Redesigning a nanobody against elongation factor 1-beta

The target is elongation factor 1-beta from a Thermoproteota archaeon.

Target sequence: MGKVIVVAKVLPSDLSINLENLYQEVKSNLPENIELKGYKIEPVAFGLNSLKLFFAIPDNLEGGTSKIEEFLMKIKGIEQVEIEFISLL

Starting nanobody, numbered sequentially along the chain: QVQLVESGGGLVQAGDSLTLSCAASGRGFSRYDMGWFRQHPGKEREFVASILSIGGLTYYADSVKGRFTISRDDVKNMVYLQMNSLKPEDTAVYYCAAHIKEIEGGSLVTYEYWGQGTQVTVSS

Folding the sequences together gives this model.
Amino acid sequence: MGKVIVVAKVLPSDLSINLENLYQEVKSNLPENIELKGYKIEPVAFGLNSLKLFFAIPDNLEGGTSKIEEFLMKIKGIEQVEIEFISLL
Amino acid sequence: QVQLVESGGGLVQAGDSLTLSCAASGRGFSRYDMGWFRQHPGKEREFVASILSIGGLTYYADSVKGRFTISRDDVKNMVYLQMNSLKPEDTAVYYCAAHIKEIEGGSLVTYEYWGQGTQVTVSS
């Protein structure tokens, strides 16, 4: 019945990837039962930035955070996904 | 903190290969994101390649993709730049760089360290 906040850190495949466009691609293709609450773009190193995505999912969602990872890895331009934080709402 | 010393530069002909090395001294090398930059005569320093501490992900400037490969050895505290199919346009001073973020007093602080550079000259 409750919801879980999941923070995912996304690294692009190339420095030329526009992370705002990547966010819009994620937003437009969300699977059922996964809600996108927001995002941040944060510097990493040497001009590389990460895209942090804040998802809300039901606490009983089959697959849990693996469903988020599988979804994100299907999006062109995403090289790596790391689940950073999981918290109950 | 870390100190960085580059080596392996020199004079080569177009089409040749060259390997640059960067020796890092200091503790915690495996936590640093590492990179190579270069500075052409009369120009600002430009990014060449980087290799992240976590995941070992690599990134390249478009001008060197497919020709240059960055790698690291966390046991020997070394970073390498393999440069293949060298062109006269690759002539520059090459710098090794280290980047780390630390939490100090509740704030994220960035540290960057640079070597003194090694000259690469590619003749036609």

Every structure and binding effect described here is a computed prediction rather than a measurement.

Problem: What does I100L+K101W do to the starting design? In the nanobody's CDR3, I100 has no lasting target contact, while K101 hydrogen bonds to the backbone of target P43 and rests against V44.

Solution: Predicted binding is far weaker, and the starting design stays. The variant has no reliable placement on the target, and the effects of the two substitutions cannot be separated.

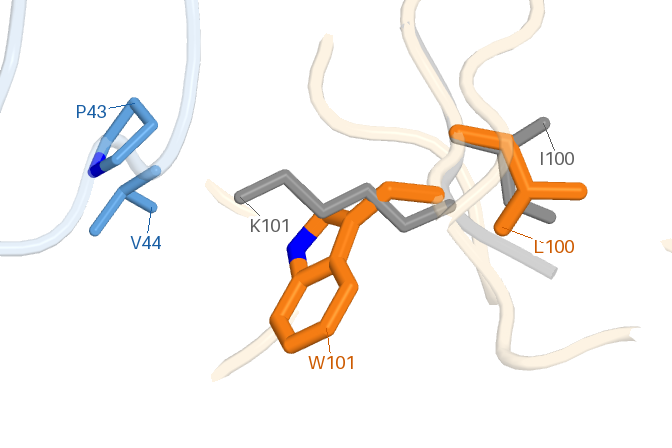
I100L+K101W laid onto the earlier design's pose near target P43 and V44, with old side chains gray, new ones orange and target residues blue. Dashes in these pictures mark polar contacts in a single prediction; some don't hold up in repeat predictions, and the text doesn't count them.

Problem: How does S50A+A98S fare? Binder S50 in CDR2 and A98 in CDR3 both graze target F46.

Solution: The pair is predicted to impair binding severely and is dropped. No dependable complex emerges. Removing one hydroxyl and adding another may upset local packing, but such faint contacts explain little.

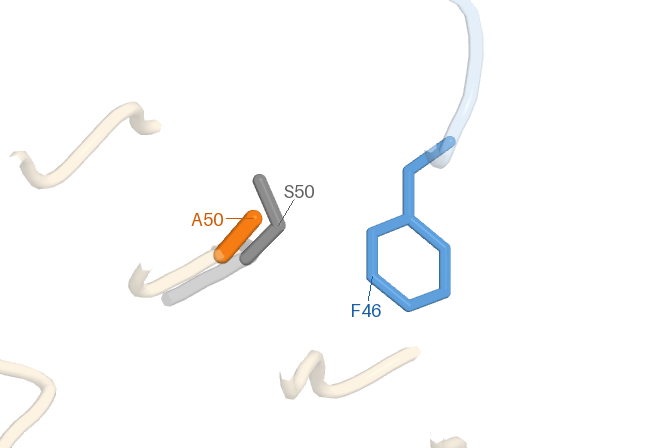
S50A beside target F46.

Problem: What about G35A+K101W? Binder G35 in CDR1 only brushes target F46, and K101 contacts P43 and V44.

Solution: This design is expected to be a much weaker binder and is set aside. Its position on the target is uncertain. K101W has now featured in two losses, though never alone.

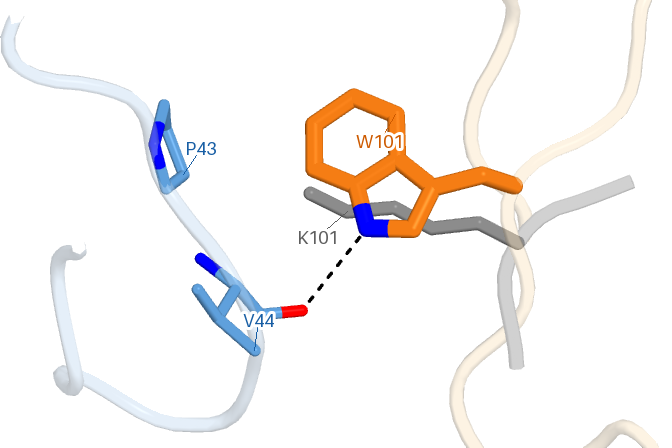
K101W with target P43 and V44.

Problem: What happens with G55Y+L57Y in CDR2? Binder G55 lightly touches target Q80, and L57 lies against L11, E79 and Q80.

Solution: Predicted affinity is far lower, so neither is kept. With no trustworthy pose to inspect, one possibility is that two aromatic rings crowd the loop where it meets the target's strands.

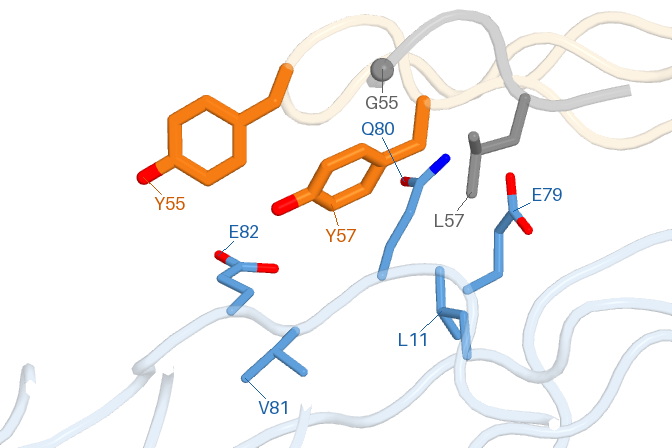
G55Y+L57Y near target L11, E79, Q80, V81 and E82.

Problem: How does M34Y+L108R compare with the starting design? Binder M34 in CDR1 skims target F46, while L108 in CDR3 makes no regular contact.

Solution: It is predicted to destabilize the complex greatly and is discarded. The binding arrangement is unresolved, and the old contacts do not account for the loss.

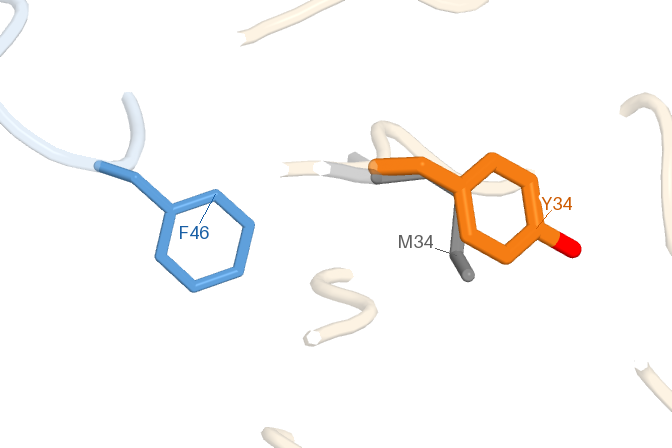
M34Y near target F46.

Problem: What does G55L+A97I bring? Binder G55 grazes target Q80, and A97, at the base of CDR3, sits against F46.

Solution: Predicted binding is weaker, leaving the starting design in place. The pose is again unreliable. A branched isoleucine might take up room that F46 needs, although G55L could also be responsible.

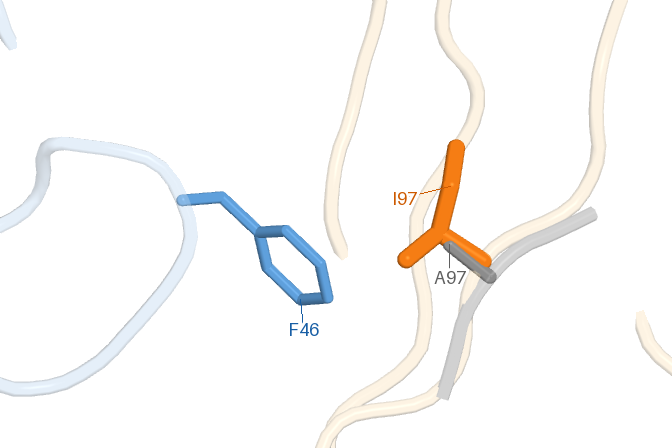
A97I beside target F46.

Problem: What is the effect of G28D+S50M? Binder G28 in CDR1 has no stable target contact, and S50 only just reaches target F46.

Solution: The pair is predicted to improve binding greatly, and both substitutions carry forward in the best design so far. M50 nestles against target L15, F46 and L48, while binder F47 loses its contact with F46. A long, flexible, nonpolar side chain probably fills a hydrophobic space that serine leaves open. D28 stays off the interface, so M50 is the likelier cause, though it is not tested alone.

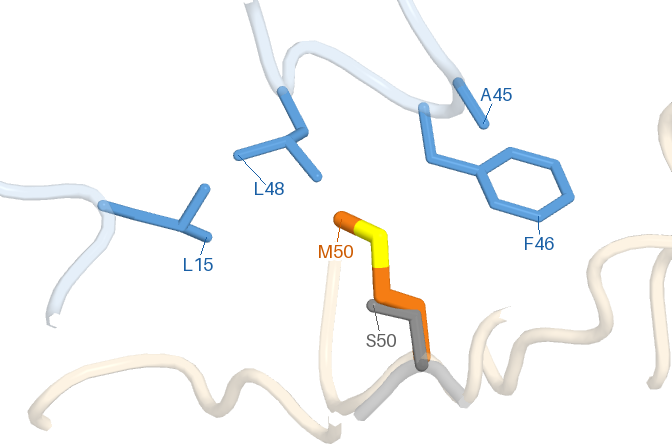
S50M among target L15, A45, F46 and L48.

Problem: With G28D+S50M in place, what does M34Y+K101W do? Binder M34 brushes target F46, and K101 hydrogen bonds to the backbone of P43.

Solution: Predicted affinity is about the same, and the pair is not adopted. Y34 still only brushes F46. W101 leans on P43 and hydrogen bonds to the V44 backbone, apparently an even trade. Both substitutions appeared in earlier losses, so their partners or the surrounding sequence seem to matter.

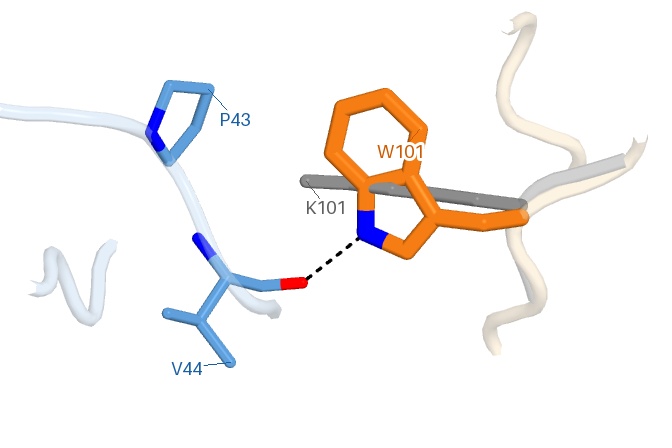
K101W alongside target P43 and V44.

Problem: How does Y59P+E112D fare? Binder Y59 in CDR2 hydrogen bonds to the backbone of target P12 and presses against D14, L15 and L48. E112 in CDR3 grazes F46.

Solution: The design is expected to be a far weaker binder than the best design so far and is dropped. It has no reliable pose. Proline offers neither tyrosine's hydroxyl nor its broad ring, a plausible cause, though E112D may contribute.

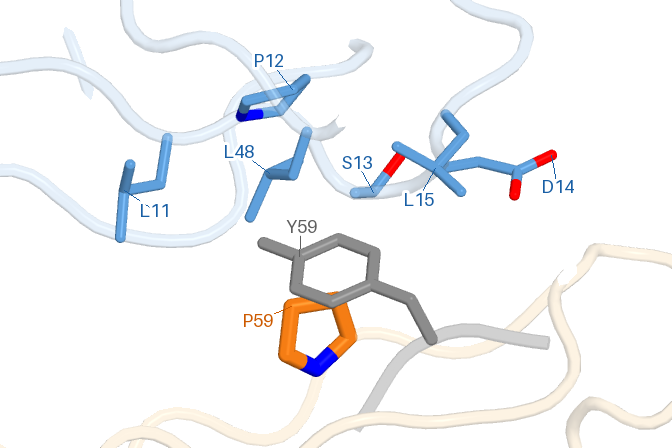
Y59P near target L11, P12, S13, D14, L15 and L48.

Problem: What comes of S30G+K101W? Binder S30 in CDR1 has no persistent target contact, while K101 bonds to the backbone of target P43.

Solution: Predicted binding is essentially unchanged, and neither is retained. G30 stays off the interface. W101 again rests on P43 and bonds to the V44 backbone, suggesting that either lysine or tryptophan can serve here.

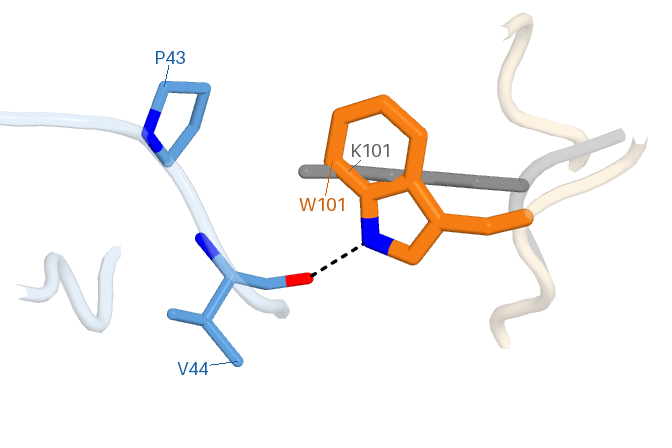
K101W next to target P43 and V44.

Problem: What about G35V+L57F? Binder G35 skims target F46, and L57 contacts L11, E79 and Q80.

Solution: The pair is predicted to destabilize the complex severely and is discarded. No credible placement emerges. Both aromatic replacements of L57 have accompanied large losses, hinting at a poor fit for rings, but valine could also crowd F46.

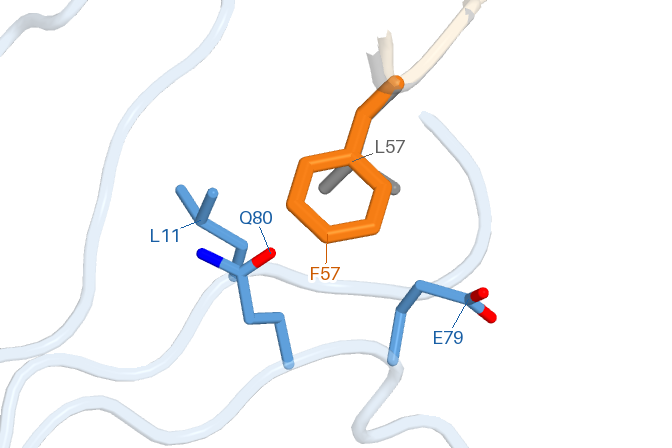
L57F laid onto the earlier design's pose near target L11, E79 and Q80.

Problem: What does G55K+E112I do? Binder G55 now has no consistent target contact, and E112 lightly touches target F46.

Solution: Predicted affinity is higher, and both substitutions join the best design so far. K55 grazes target Q80, I112 only brushes F46, and binder L57 loses contact with L11. These contacts do not explain the gain. Charge might, since adding a lysine and removing a glutamate could suit a site containing the acidic D14, E79 and E82.

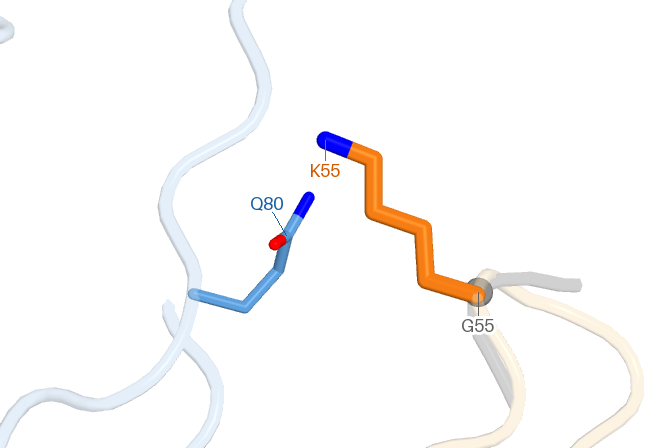
G55K near target Q80.

Problem: How does S30G+G35A compare with this updated design? Binder S30 lacks a regular target contact, and G35 just reaches target F46.

Solution: Predicted binding is about as strong, so the pair is left out. G30 remains off the interface, while A35 makes fuller contact with F46. There seems to be room for a methyl group in this design, with no evident benefit.

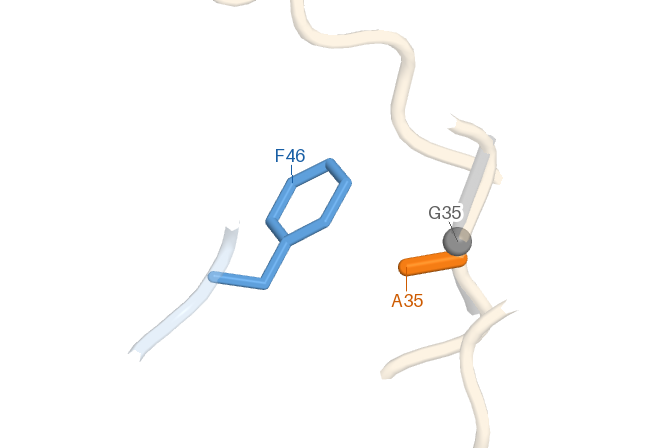
G35A beside target F46.

Problem: What is the effect of M34Y+I103D? Binder M34 grazes target F46, and I103 in CDR3 makes no lasting contact.

Solution: Predicted affinity hardly moves, and neither is kept. Y34 touches F46 just as faintly and D103 stays off the interface, which probably explains the lack of change.

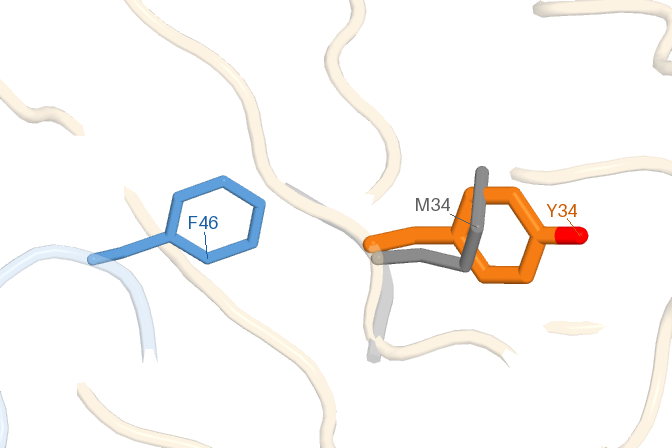
M34Y with target F46.

Problem: What happens with G35M+Y59W? Binder G35 brushes target F46, while Y59 bonds to the P12 backbone and lies against D14, L15 and L48.

Solution: The pair is predicted to impair binding heavily and is dropped. The pose is uncertain. Tryptophan is aromatic but bulkier than tyrosine and lacks its hydroxyl, and methionine may overfill the space beside F46. Either could be the cause.

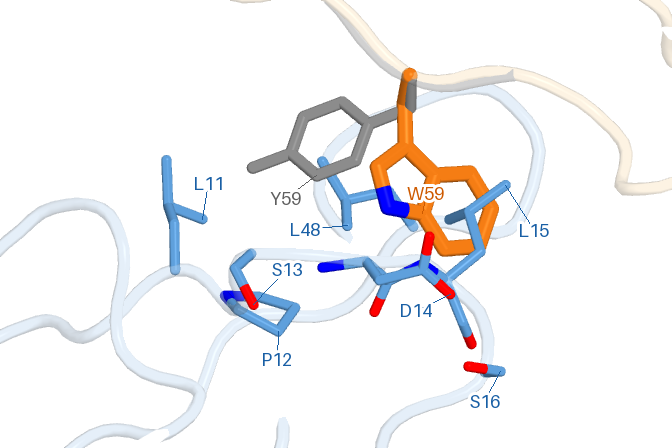
Y59W laid onto the earlier design's pose near target L11, P12, S13, D14, L15, S16 and L48.

Problem: How does Y59D+I112N fare? Binder Y59 contacts target P12, D14, L15 and L48, and I112 skims F46.

Solution: Predicted binding is far weaker, and the best design so far stands. No dependable complex forms in the prediction. Aspartate would remove the ring and bring a negative charge near target D14. Every Y59 replacement has accompanied a large loss, although each had a partner substitution.

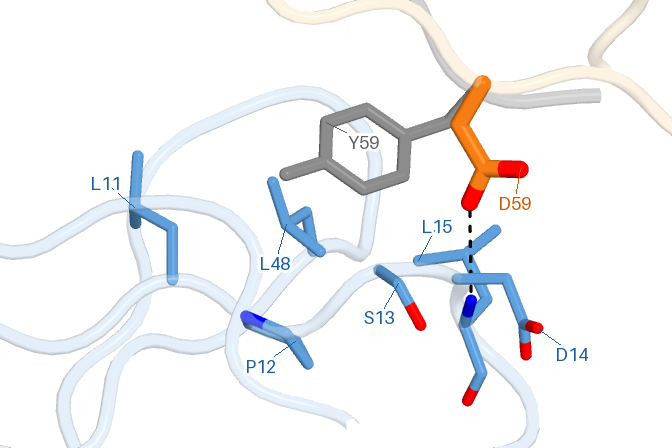
Y59D near target L11, P12, S13, D14, L15 and L48.

Problem: What does K101W+S107Y do? Binder K101 hydrogen bonds to the backbone of target P43, while S107 in CDR3 has no stable contact.

Solution: Predicted affinity is similar, so neither is adopted. W101 once more lies on P43 and bonds to the V44 backbone, apparently replacing one interaction with an equivalent one. Y107 does not engage the target.

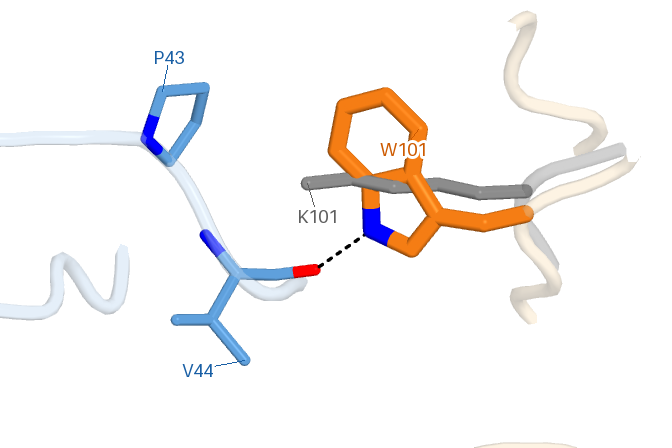
K101W by target P43 and V44.

The best design overall carries G28D+S50M+G55K+E112I. It is expected to be a much stronger binder than the starting nanobody, and its modelled interface is confident.

Final sequence: QVQLVESGGGLVQAGDSLTLSCAASGRDFSRYDMGWFRQHPGKEREFVAMILSIKGLTYYADSVKGRFTISRDDVKNMVYLQMNSLKPEDTAVYYCAAHIKEIEGGSLVTYIYWGQGTQVTVSS

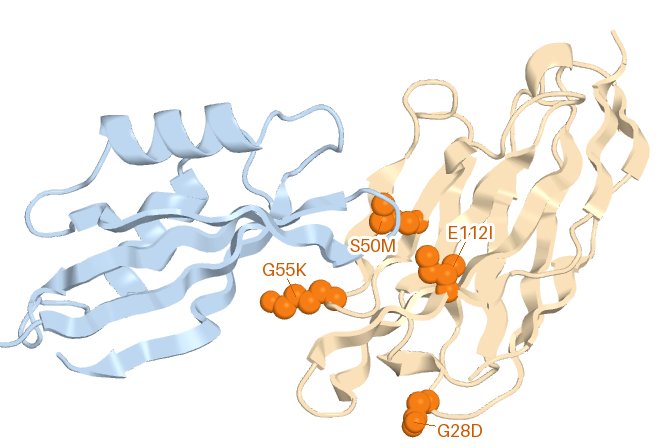
The final complex, with the target pale blue, the binder pale orange and side chains that differ from the start as orange spheres.

The predictions favor a close nonpolar fit around target L15, F46 and L48. Binder M50 reaches across this patch, supported by F37, A97 and H99 on F46, F47 on L15, and L52 on L48. They also favor tyrosine at binder position 59, which combines ring packing with a hydrogen bond to the target's P12 backbone, and leucine at 57 against target Q80.

Around this core, binder D33 and H99 rest on target A45, and K65 forms a salt bridge with target D14, which also has the like-charged binder D62 nearby. Binder position 101 accepts lysine or tryptophan once G28D+S50M is present, each bonding to the target's backbone. K55 and I112 are favored as a pair, possibly for their effect on charge.

The predictions argue against replacing binder Y59, putting aromatic rings at 57, or going beyond alanine in size at 35 or 97, with the caution that each of these changes is seen only alongside another.